Engineer: How does a small protein grip a surface where aromatic rings lie among lysines, arginines and glutamates? That is the problem posed by this site on holo-[acyl-carrier-protein] synthase from an unclassified Candidatus Omnitrophota.

The target sequence, possibly one domain of the protein, is: MIFGTGVDIVEVDRVRNAIKKWGDNFLKKAFTKREIGYSNARRFSHQHFAARFAAKEAVIKAFGEWREFPVKWTDIEILNDKEGKPMVEFHDGALKLKEKKQVDRVVISMAHSKKYAVANAILLKKGM

The starting design, a 64-residue minibinder, is: MDFPRIEKLLNGGPEAITKRNLFYLVFKYDDLDLKEKKGEITPEEQKMKERIMKFILEVYKLSQ

Predicted complex (target, then binder):
Amino acid sequence: MIFGTGVDIVEVDRVRNAIKKWGDNFLKKAFTKREIGYSNARRFSHQHFAARFAAKEAVIKAFGEWREFPVKWTDIEILNDKEGKPMVEFHDGALKLKEKKQVDRVVISMAHSKKYAVANAILLKKGM
Amino acid sequence: MDFPRIEKLLNGGPEAITKRNLFYLVFKYDDLDLKEKKGEITPEEQKMKERIMKFILEVYKLSQ
């Protein structure tokens, strides 16, 4: 059974400009060390940053009425498996929230272009 | 521009802001900065831009 769904679209320039203006203060609050490493290793790194930002927002929206999300943004980590498929790891407060809401699996999809990144998230309940 | 929402966030103080609302302010600052570069910023918007900048810097200072 689907617990919730979320979608987010973000302009790549918003994320690029935030990184340019605020540096590590923005970067380390929004992204984990592994996410930073992955994105910086890519051509068009800001598209990859923007996609991860959109994915985290999509996951937050999928939890529902969590506009004042109480956990760290870095507690939702967007990674890639060996085949390059995006996946989500939950840490600390986000992991506790996932368990409290009885969310079993999270499935995400991401796409990006020069101007936009989009992501969606589907949260699946346990035993369903 | 959603000035009432921005005002509410600023008045709540830098200690209370969530990361999601901080990123909202970061992006709103960028919107106002772009208007300034285009010569389209109003005096009210310029004042709001400066308030947002001061607030974000206070949040980062508290982050140690």
């Amino acid at each position: 059974m689907i617990f919730g769904t979320g979608v987010d679209i973000v302009e790549v320039d918003r994320v690029r400009n935030a990184i340019k203006k605020w540096g590590d203060n923005f970067l380390k609050k929004a992204f984990t060390k592994r996410e930073i490493g992955y994105s910086n290793a890519r051509r068009f790194s800001h598209q990859h940053f923007a996609a991860r930002f959109a994915a985290k927002e999509a996951v937050i929206k999928a939890f529902g009425e969590w506009r004042e999300f109480p956990v760290k943004w870095t507690d939702i980590e967007i990674l890639n498996d060996k085949e390059g498929k995006p996946m989500v790891e939950f840490h600390d407060g986000a992991l506790k929230l996932k368990e409290k809401k009885q969310v079993d699996r999270v499935v995400i999809s991401m796409a990006h272009s020069k101007k936009y990144a989009v992501a969606n998230a589907i949260l699946l309940k346990k035993g369903m | 521009m959603d000035f009432p929402r921005i005002e509410k966030l600023l008045n709540g103080g830098p200690e209370a802001i969530t990361k999601r609302n901080l990123f909202y302010l970061v992006f709103k600052y960028d919107d106002l900065d772009l208007k300034e570069k285009k010569g389209e910023i109003t005096p009210e918007e310029q004042k709001m831009k400066e308030r947002i900048m001061k607030f974000i810097l206070e949040v980062y200072k508290l982050s140690q």

Analyst: All the structures and binding outcomes here are computational estimates, and none has been measured.

Engineer: The starting design is the current lead, and the first trial is S63W. Binder S63, in helix 3, hydrogen-bonds to target K29. Does the mutation favour binding or disfavour it?

Analyst: It is predicted to disfavour it. The variant has no reliable pose, so I can only suggest that tryptophan is too bulky for the serine's place.

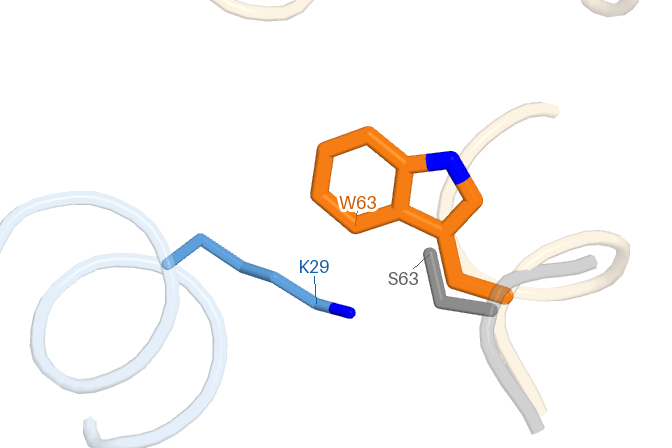
S63W beside target K29, with the old side chain gray, the new one orange and target residues blue. In every panel, a dashed line is a polar contact in that particular model; the text goes by what most predictions agree on, which may be fewer bonds.

Engineer: Binder F23, in helix 2, rests against target F26, K29, A30, F53 and W73. Is the F23M variant a stronger binder?

Analyst: No, it is predicted to be weaker. Its contacts are uncertain, but a flexible methionine probably fills this largely aromatic pocket less well than a flat ring.

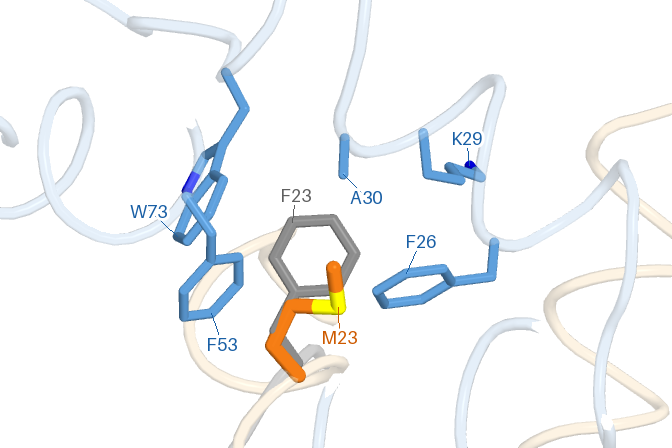
F23M among target F26, K29, A30, F53 and W73.

Engineer: Binder F27, in helix 2, touches target R14 and F53, with a backbone hydrogen bond to R14. F27E and the current lead bind about equally: true or false?

Analyst: False; the variant is predicted to bind worse, and its placement is unclear. Glutamate could in principle pair with arginine, but the ring's packing seems to be worth more.

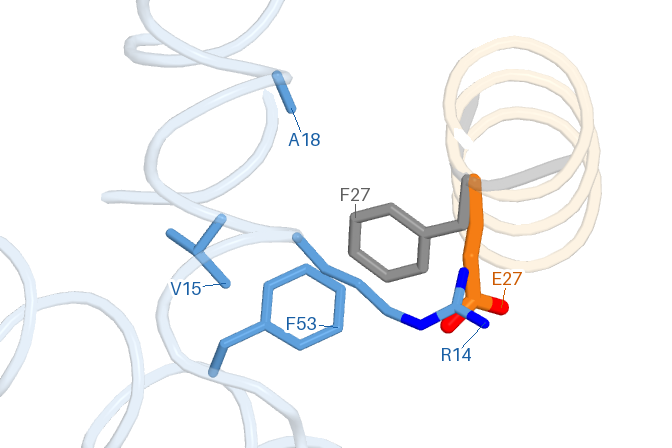
F27E laid onto the earlier design's pose, with target R14, V15, A18 and F53.

Engineer: Binder R20, in helix 2, forms a salt bridge with target E57 and leans on target W73. Which way does affinity move with R20G?

Analyst: Downward, in the prediction, with no dependable pose. Glycine removes the side chain and tends to loosen helices, and either could contribute.

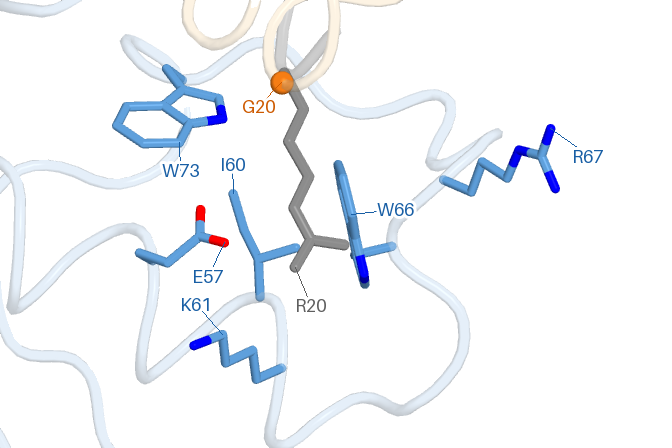
R20G with target E57, I60, K61, W66, R67 and W73.

Engineer: Binder I56, in helix 3, lies against target W22. Is I56Q an improvement over the current lead?

Analyst: No, it is a large step backward in predicted binding. The new contacts cannot be assigned, though a polar amide is plausibly a poor substitute for branched hydrocarbon against the indole ring.

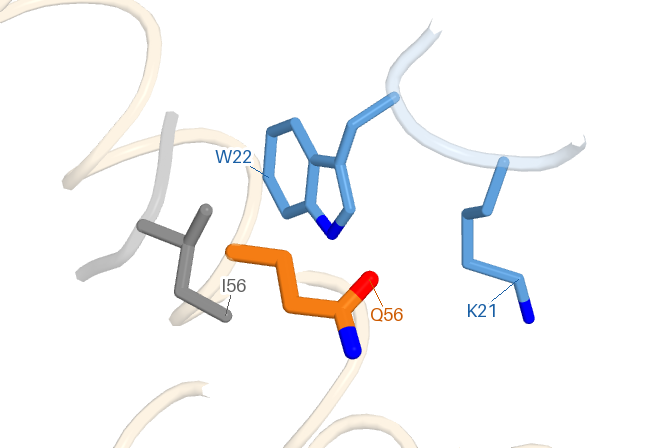
I56Q beside target K21 and W22.

Engineer: One turn along, binder Y60 contacts target W22, N25 and K29. Is the effect of Y60H positive, negative or null?

Analyst: Strongly negative for computed affinity, and the binding geometry is unresolved. Histidine is aromatic too, but being smaller and more polar, it may cover this patch poorly.

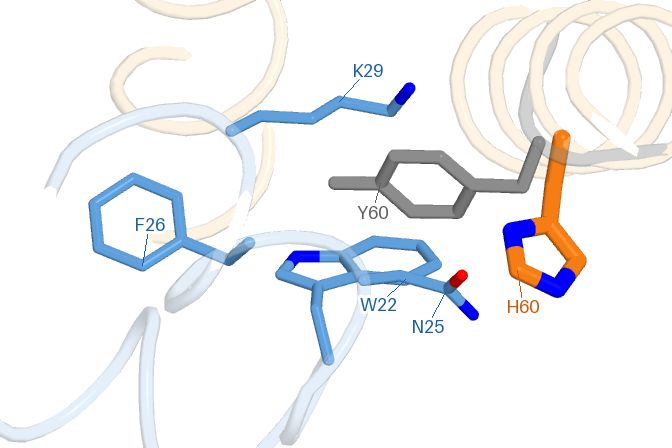
Y60H laid onto the earlier design's pose, with target W22, N25, F26 and K29.

Engineer: R20Y replaces the binder arginine that meets target E57 and W73. Does that favour binding or disfavour it?

Analyst: It disfavours modelled binding. Tyrosine can stack with tryptophan in general, but there is no trustworthy pose to show it doing so here.

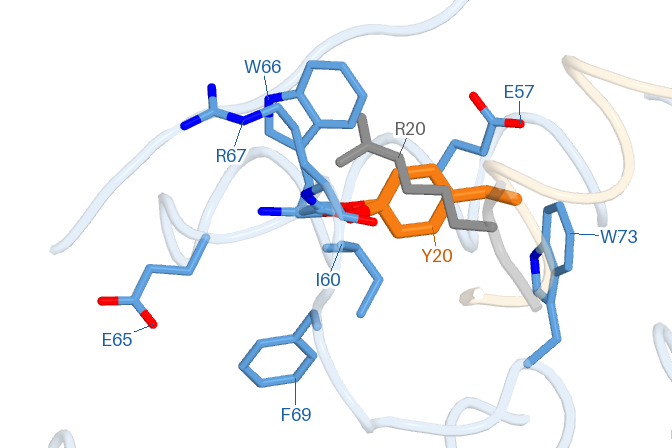
R20Y with target E57, I60, E65, W66, R67, F69 and W73.

Engineer: R20E reverses the binder's charge at that salt bridge with target E57. Is this variant a stronger binder?

Analyst: No, it is expected to be weaker. Two acids could repel, but with the variant's position in doubt, the loss cannot be pinned on charge.

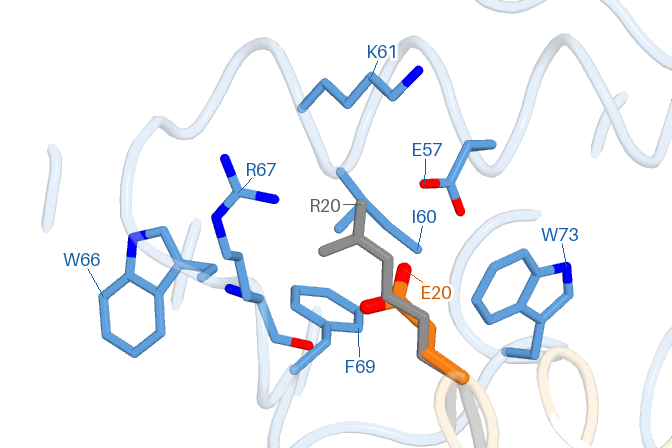
R20E laid onto the earlier design's pose, with target residues including E57, K61, R67 and W73.

Engineer: F23Q puts an amide where the binder's ring meets target F26, K29, A30, F53 and W73. Suppose I claim it binds about as well as the current lead.

Analyst: False; it is computed to bind worse, with no settled pose. Since methionine also loses ground, the pocket seems to want the ring's shape as well as its hydrophobicity.

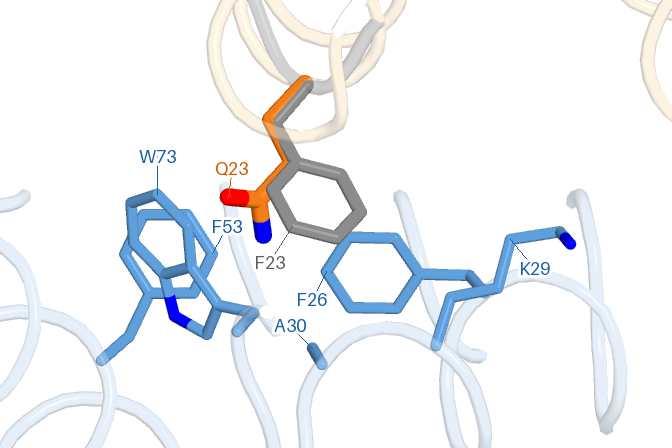
F23Q laid onto the earlier design's pose, among target F26, K29, A30, F53 and W73.

Engineer: R20Q swaps the binder arginine beside target E57 and W73 for a neutral, polar residue. Where does affinity go?

Analyst: Sharply downward, by prediction. There are no reliable contacts to explain why glutamine costs so much.

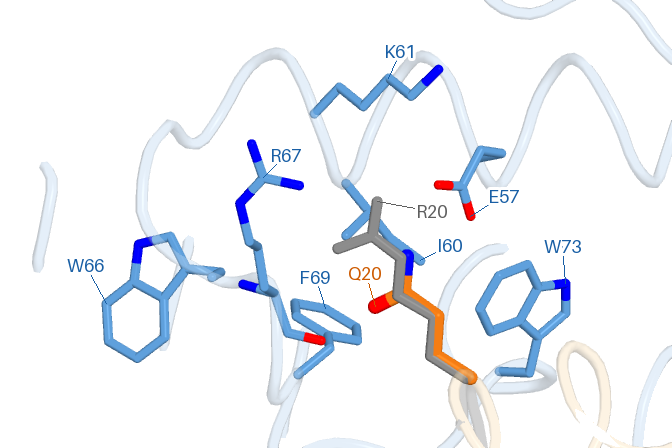
R20Q laid onto the earlier design's pose, with target residues including E57, I60, W66 and W73.

Engineer: Binder L22, in helix 2, sits against target K29. Does L22F improve on the current lead?

Analyst: No, predicted binding is on par, so leucine stays. Phenylalanine touches the same lysine, while binder V26 loses contact with target A18. The larger side chain apparently adds little.

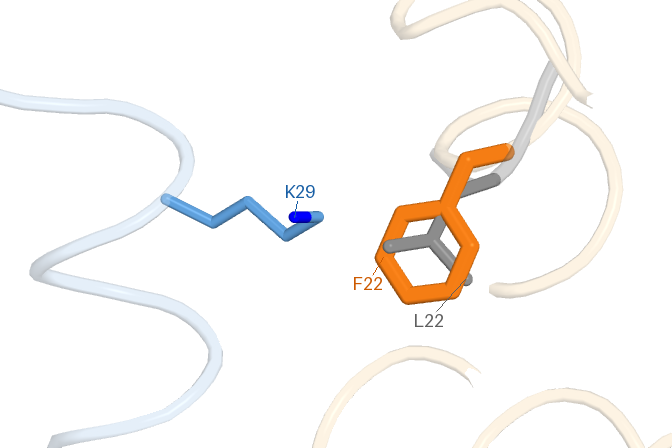
L22F beside target K29.

Engineer: F27M keeps a nonpolar binder residue where the ring meets target R14 and F53. Is the effect positive, negative or null?

Analyst: Negative, with a large predicted loss and no credible pose. Taken with F27E, this suggests that the broad aromatic face matters, and that being nonpolar is not enough.

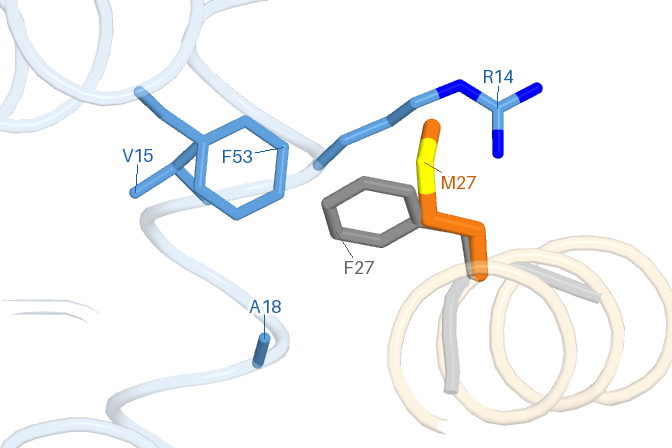
F27M laid onto the earlier design's pose, with target R14, V15, A18 and F53.

Engineer: R20K preserves the binder's positive charge at the position touching target E57 and W73. Is binding favoured or disfavoured?

Analyst: Disfavoured, in the prediction, and the lysine cannot be placed with confidence. Positive charge alone does not seem to reproduce what arginine does in the starting design, which remains the current lead.

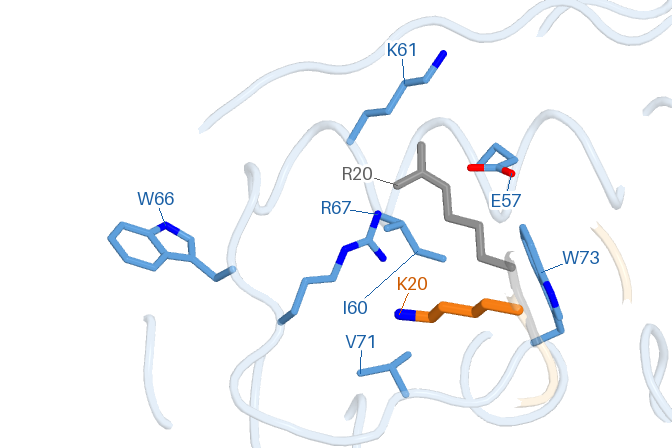
R20K with target E57, I60, K61, W66, R67, V71 and W73.

Engineer: Binder L57, in helix 3, rests on target W22. Does L57E make a stronger binder?

Analyst: Yes, it is predicted to be stronger, and it becomes the current lead. The glutamate still rests on target W22, so the contacts do not explain the gain. Added negative charge may suit the target's many basic residues.

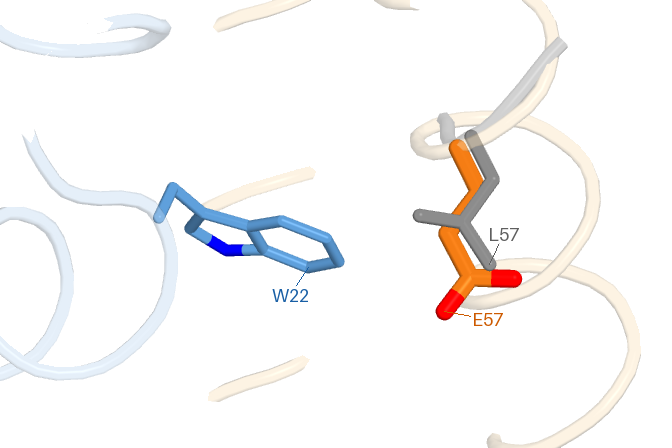
L57E beside target W22.

Engineer: In that design, binder M53 in helix 3 only grazes target K21 and W22. Adding M53E leaves binding about the same: true or false?

Analyst: False; modelled binding is better, and the current lead is now M53E+L57E. The new glutamate forms a salt bridge with target K21, which probably offers more than the methionine's marginal contact.

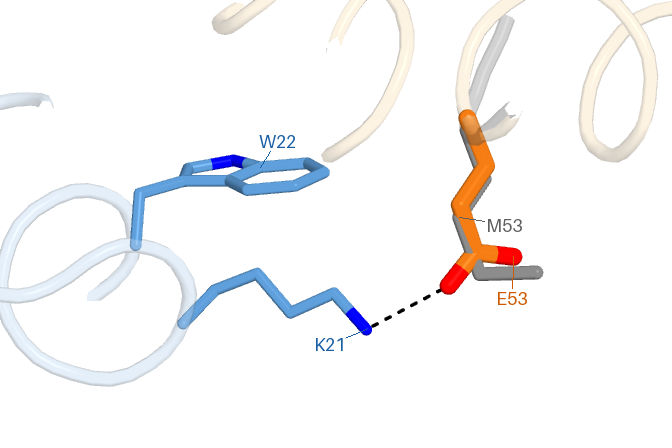
M53E beside target K21 and W22.

Engineer: Binder K19, in helix 2, lies against target K29, bringing two positive charges close. Which direction does affinity take with K19D?

Analyst: Upward, by a large predicted margin, making K19D+M53E+L57E the current lead. Aspartate forms a salt bridge with target K29, hydrogen-bonds to the backbone of target W73, and touches both residues and target K72.

Elsewhere, binder Y29 gains a hydrogen bond to target K21, binder K28 is no longer close to target R14, and binder S63 loses its bond to target K29. Turning repulsion into attraction is the likely main benefit.

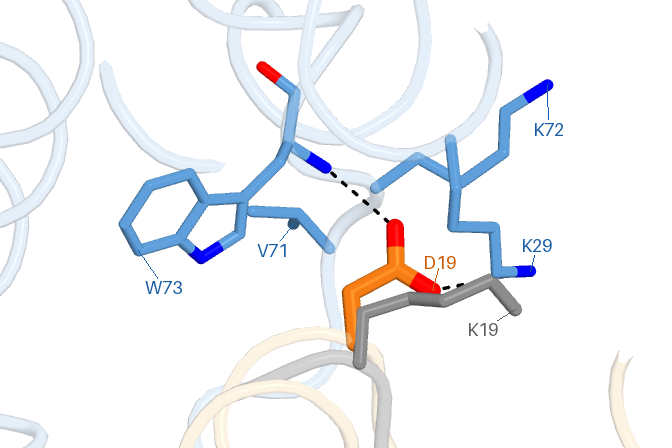
K19D with target K29, V71, K72 and W73.

Engineer: D19L exchanges that binder aspartate, bonded to target K29 and W73, for a similarly shaped leucine. Is it an improvement?

Analyst: No, predicted binding falls a long way, so aspartate stays. Leucine still touches target K29, K72 and W73, and binder S63 regains its hydrogen bond, but the salt bridge and backbone bond are gone. This suggests that the carboxylate itself matters, beyond simply removing the lysine.

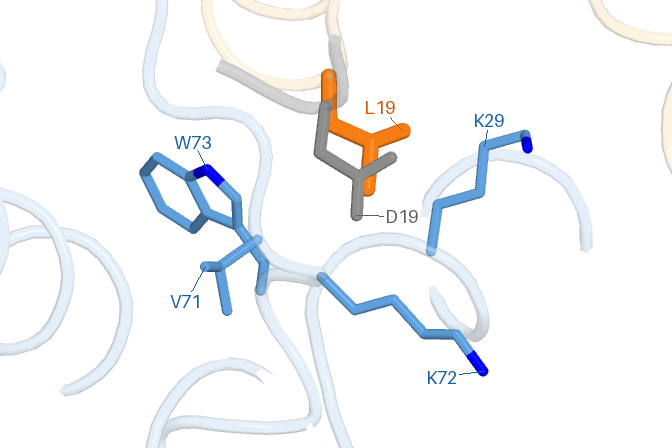
D19L with target K29, V71, K72 and W73.

Engineer: In the current lead, binder N21 in helix 2 hydrogen-bonds to the backbone of target R67. Is the effect of N21E positive, negative or null?

Analyst: About null for computed affinity, so it is not carried forward. Glutamate makes a salt bridge with target R67 instead, while binder R20 loses its packing and backbone hydrogen bond with target W66. The gain and losses may cancel.

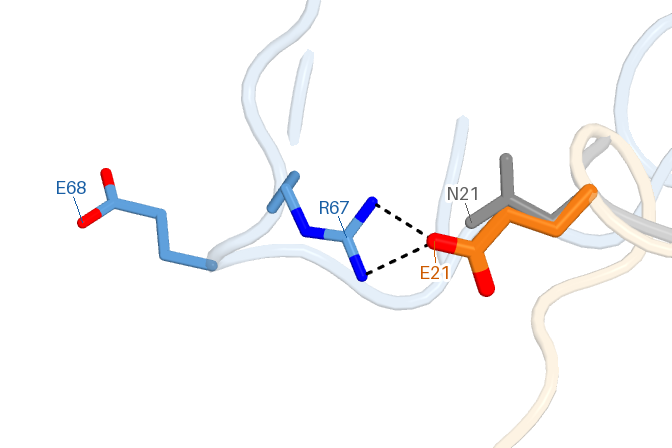
N21E beside target R67 and E68.

Engineer: Binder R20 in the current lead pairs with target E57, touches target I60 and W66, and hydrogen-bonds to the target backbone at E65 and W66. Does R20D favour binding or disfavour it?

Analyst: Neither, it seems from the prediction, and arginine stays. Aspartate touches target W73 and sits near the like charge of target E57, while binder F27 regains a backbone hydrogen bond to target R14. Those contacts hardly explain the tie. Perhaps the improved interface depends less on this position, but aspartate is untested in the starting design.

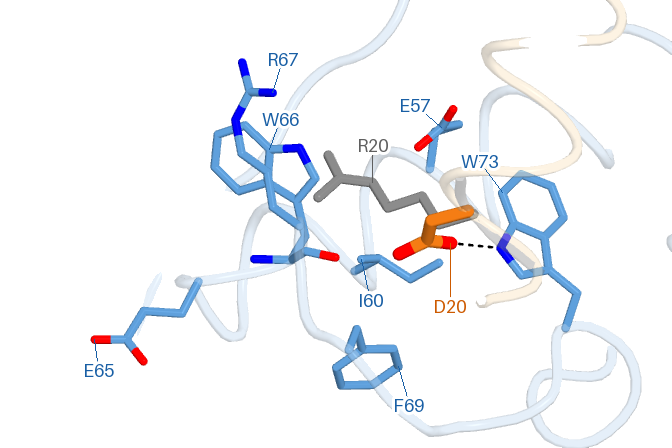
R20D with target E57, I60, E65, W66, R67, F69 and W73.

Engineer: Which design comes out best overall?

Analyst: K19D+M53E+L57E, which has a confidently modelled interface and is predicted to bind far better than the start. Its sequence is: MDFPRIEKLLNGGPEAITDRNLFYLVFKYDDLDLKEKKGEITPEEQKMKERIEKFIEEVYKLSQ

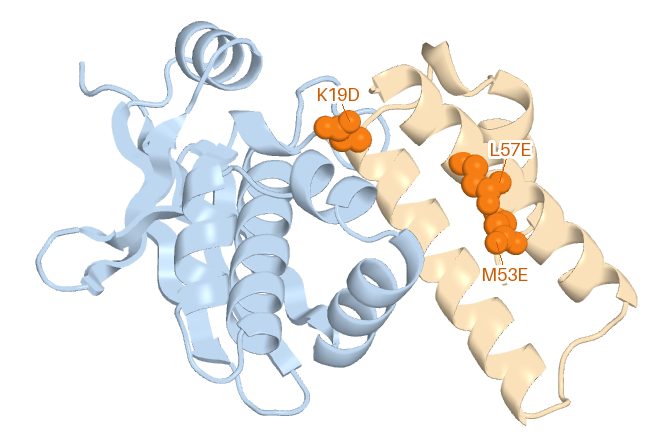
The whole final complex, with the target pale blue, the binder pale orange and the side chains that differ from the start as orange spheres.

Engineer: So what does this target want from a binder?

Analyst: The predictions favour an aromatic and nonpolar core with well-placed acids around it. On helix 2, that means binder F23 among target F26, F53 and W73, and binder F27 against target R14 and F53. On helix 3, it means binder I56 and Y60 against target W22.

Among the acids, they favour binder D19 beside target K29 and the W73 backbone, binder E53 opposite target K21 and, for less evident reasons, binder E57. An extra salt bridge is no guarantee of a gain, as N21E shows, and a ring at binder position 22 is merely tolerated.

They argue against methionine or the tested polar residues at binder positions 23 and 27, glutamine at 56, histidine at 60, tryptophan at 63, and lysine or leucine at 19. Arginine is the best-supported choice at binder position 20: every replacement tried in the starting design lowers predicted binding, although aspartate is on par in the design carrying the three added acids.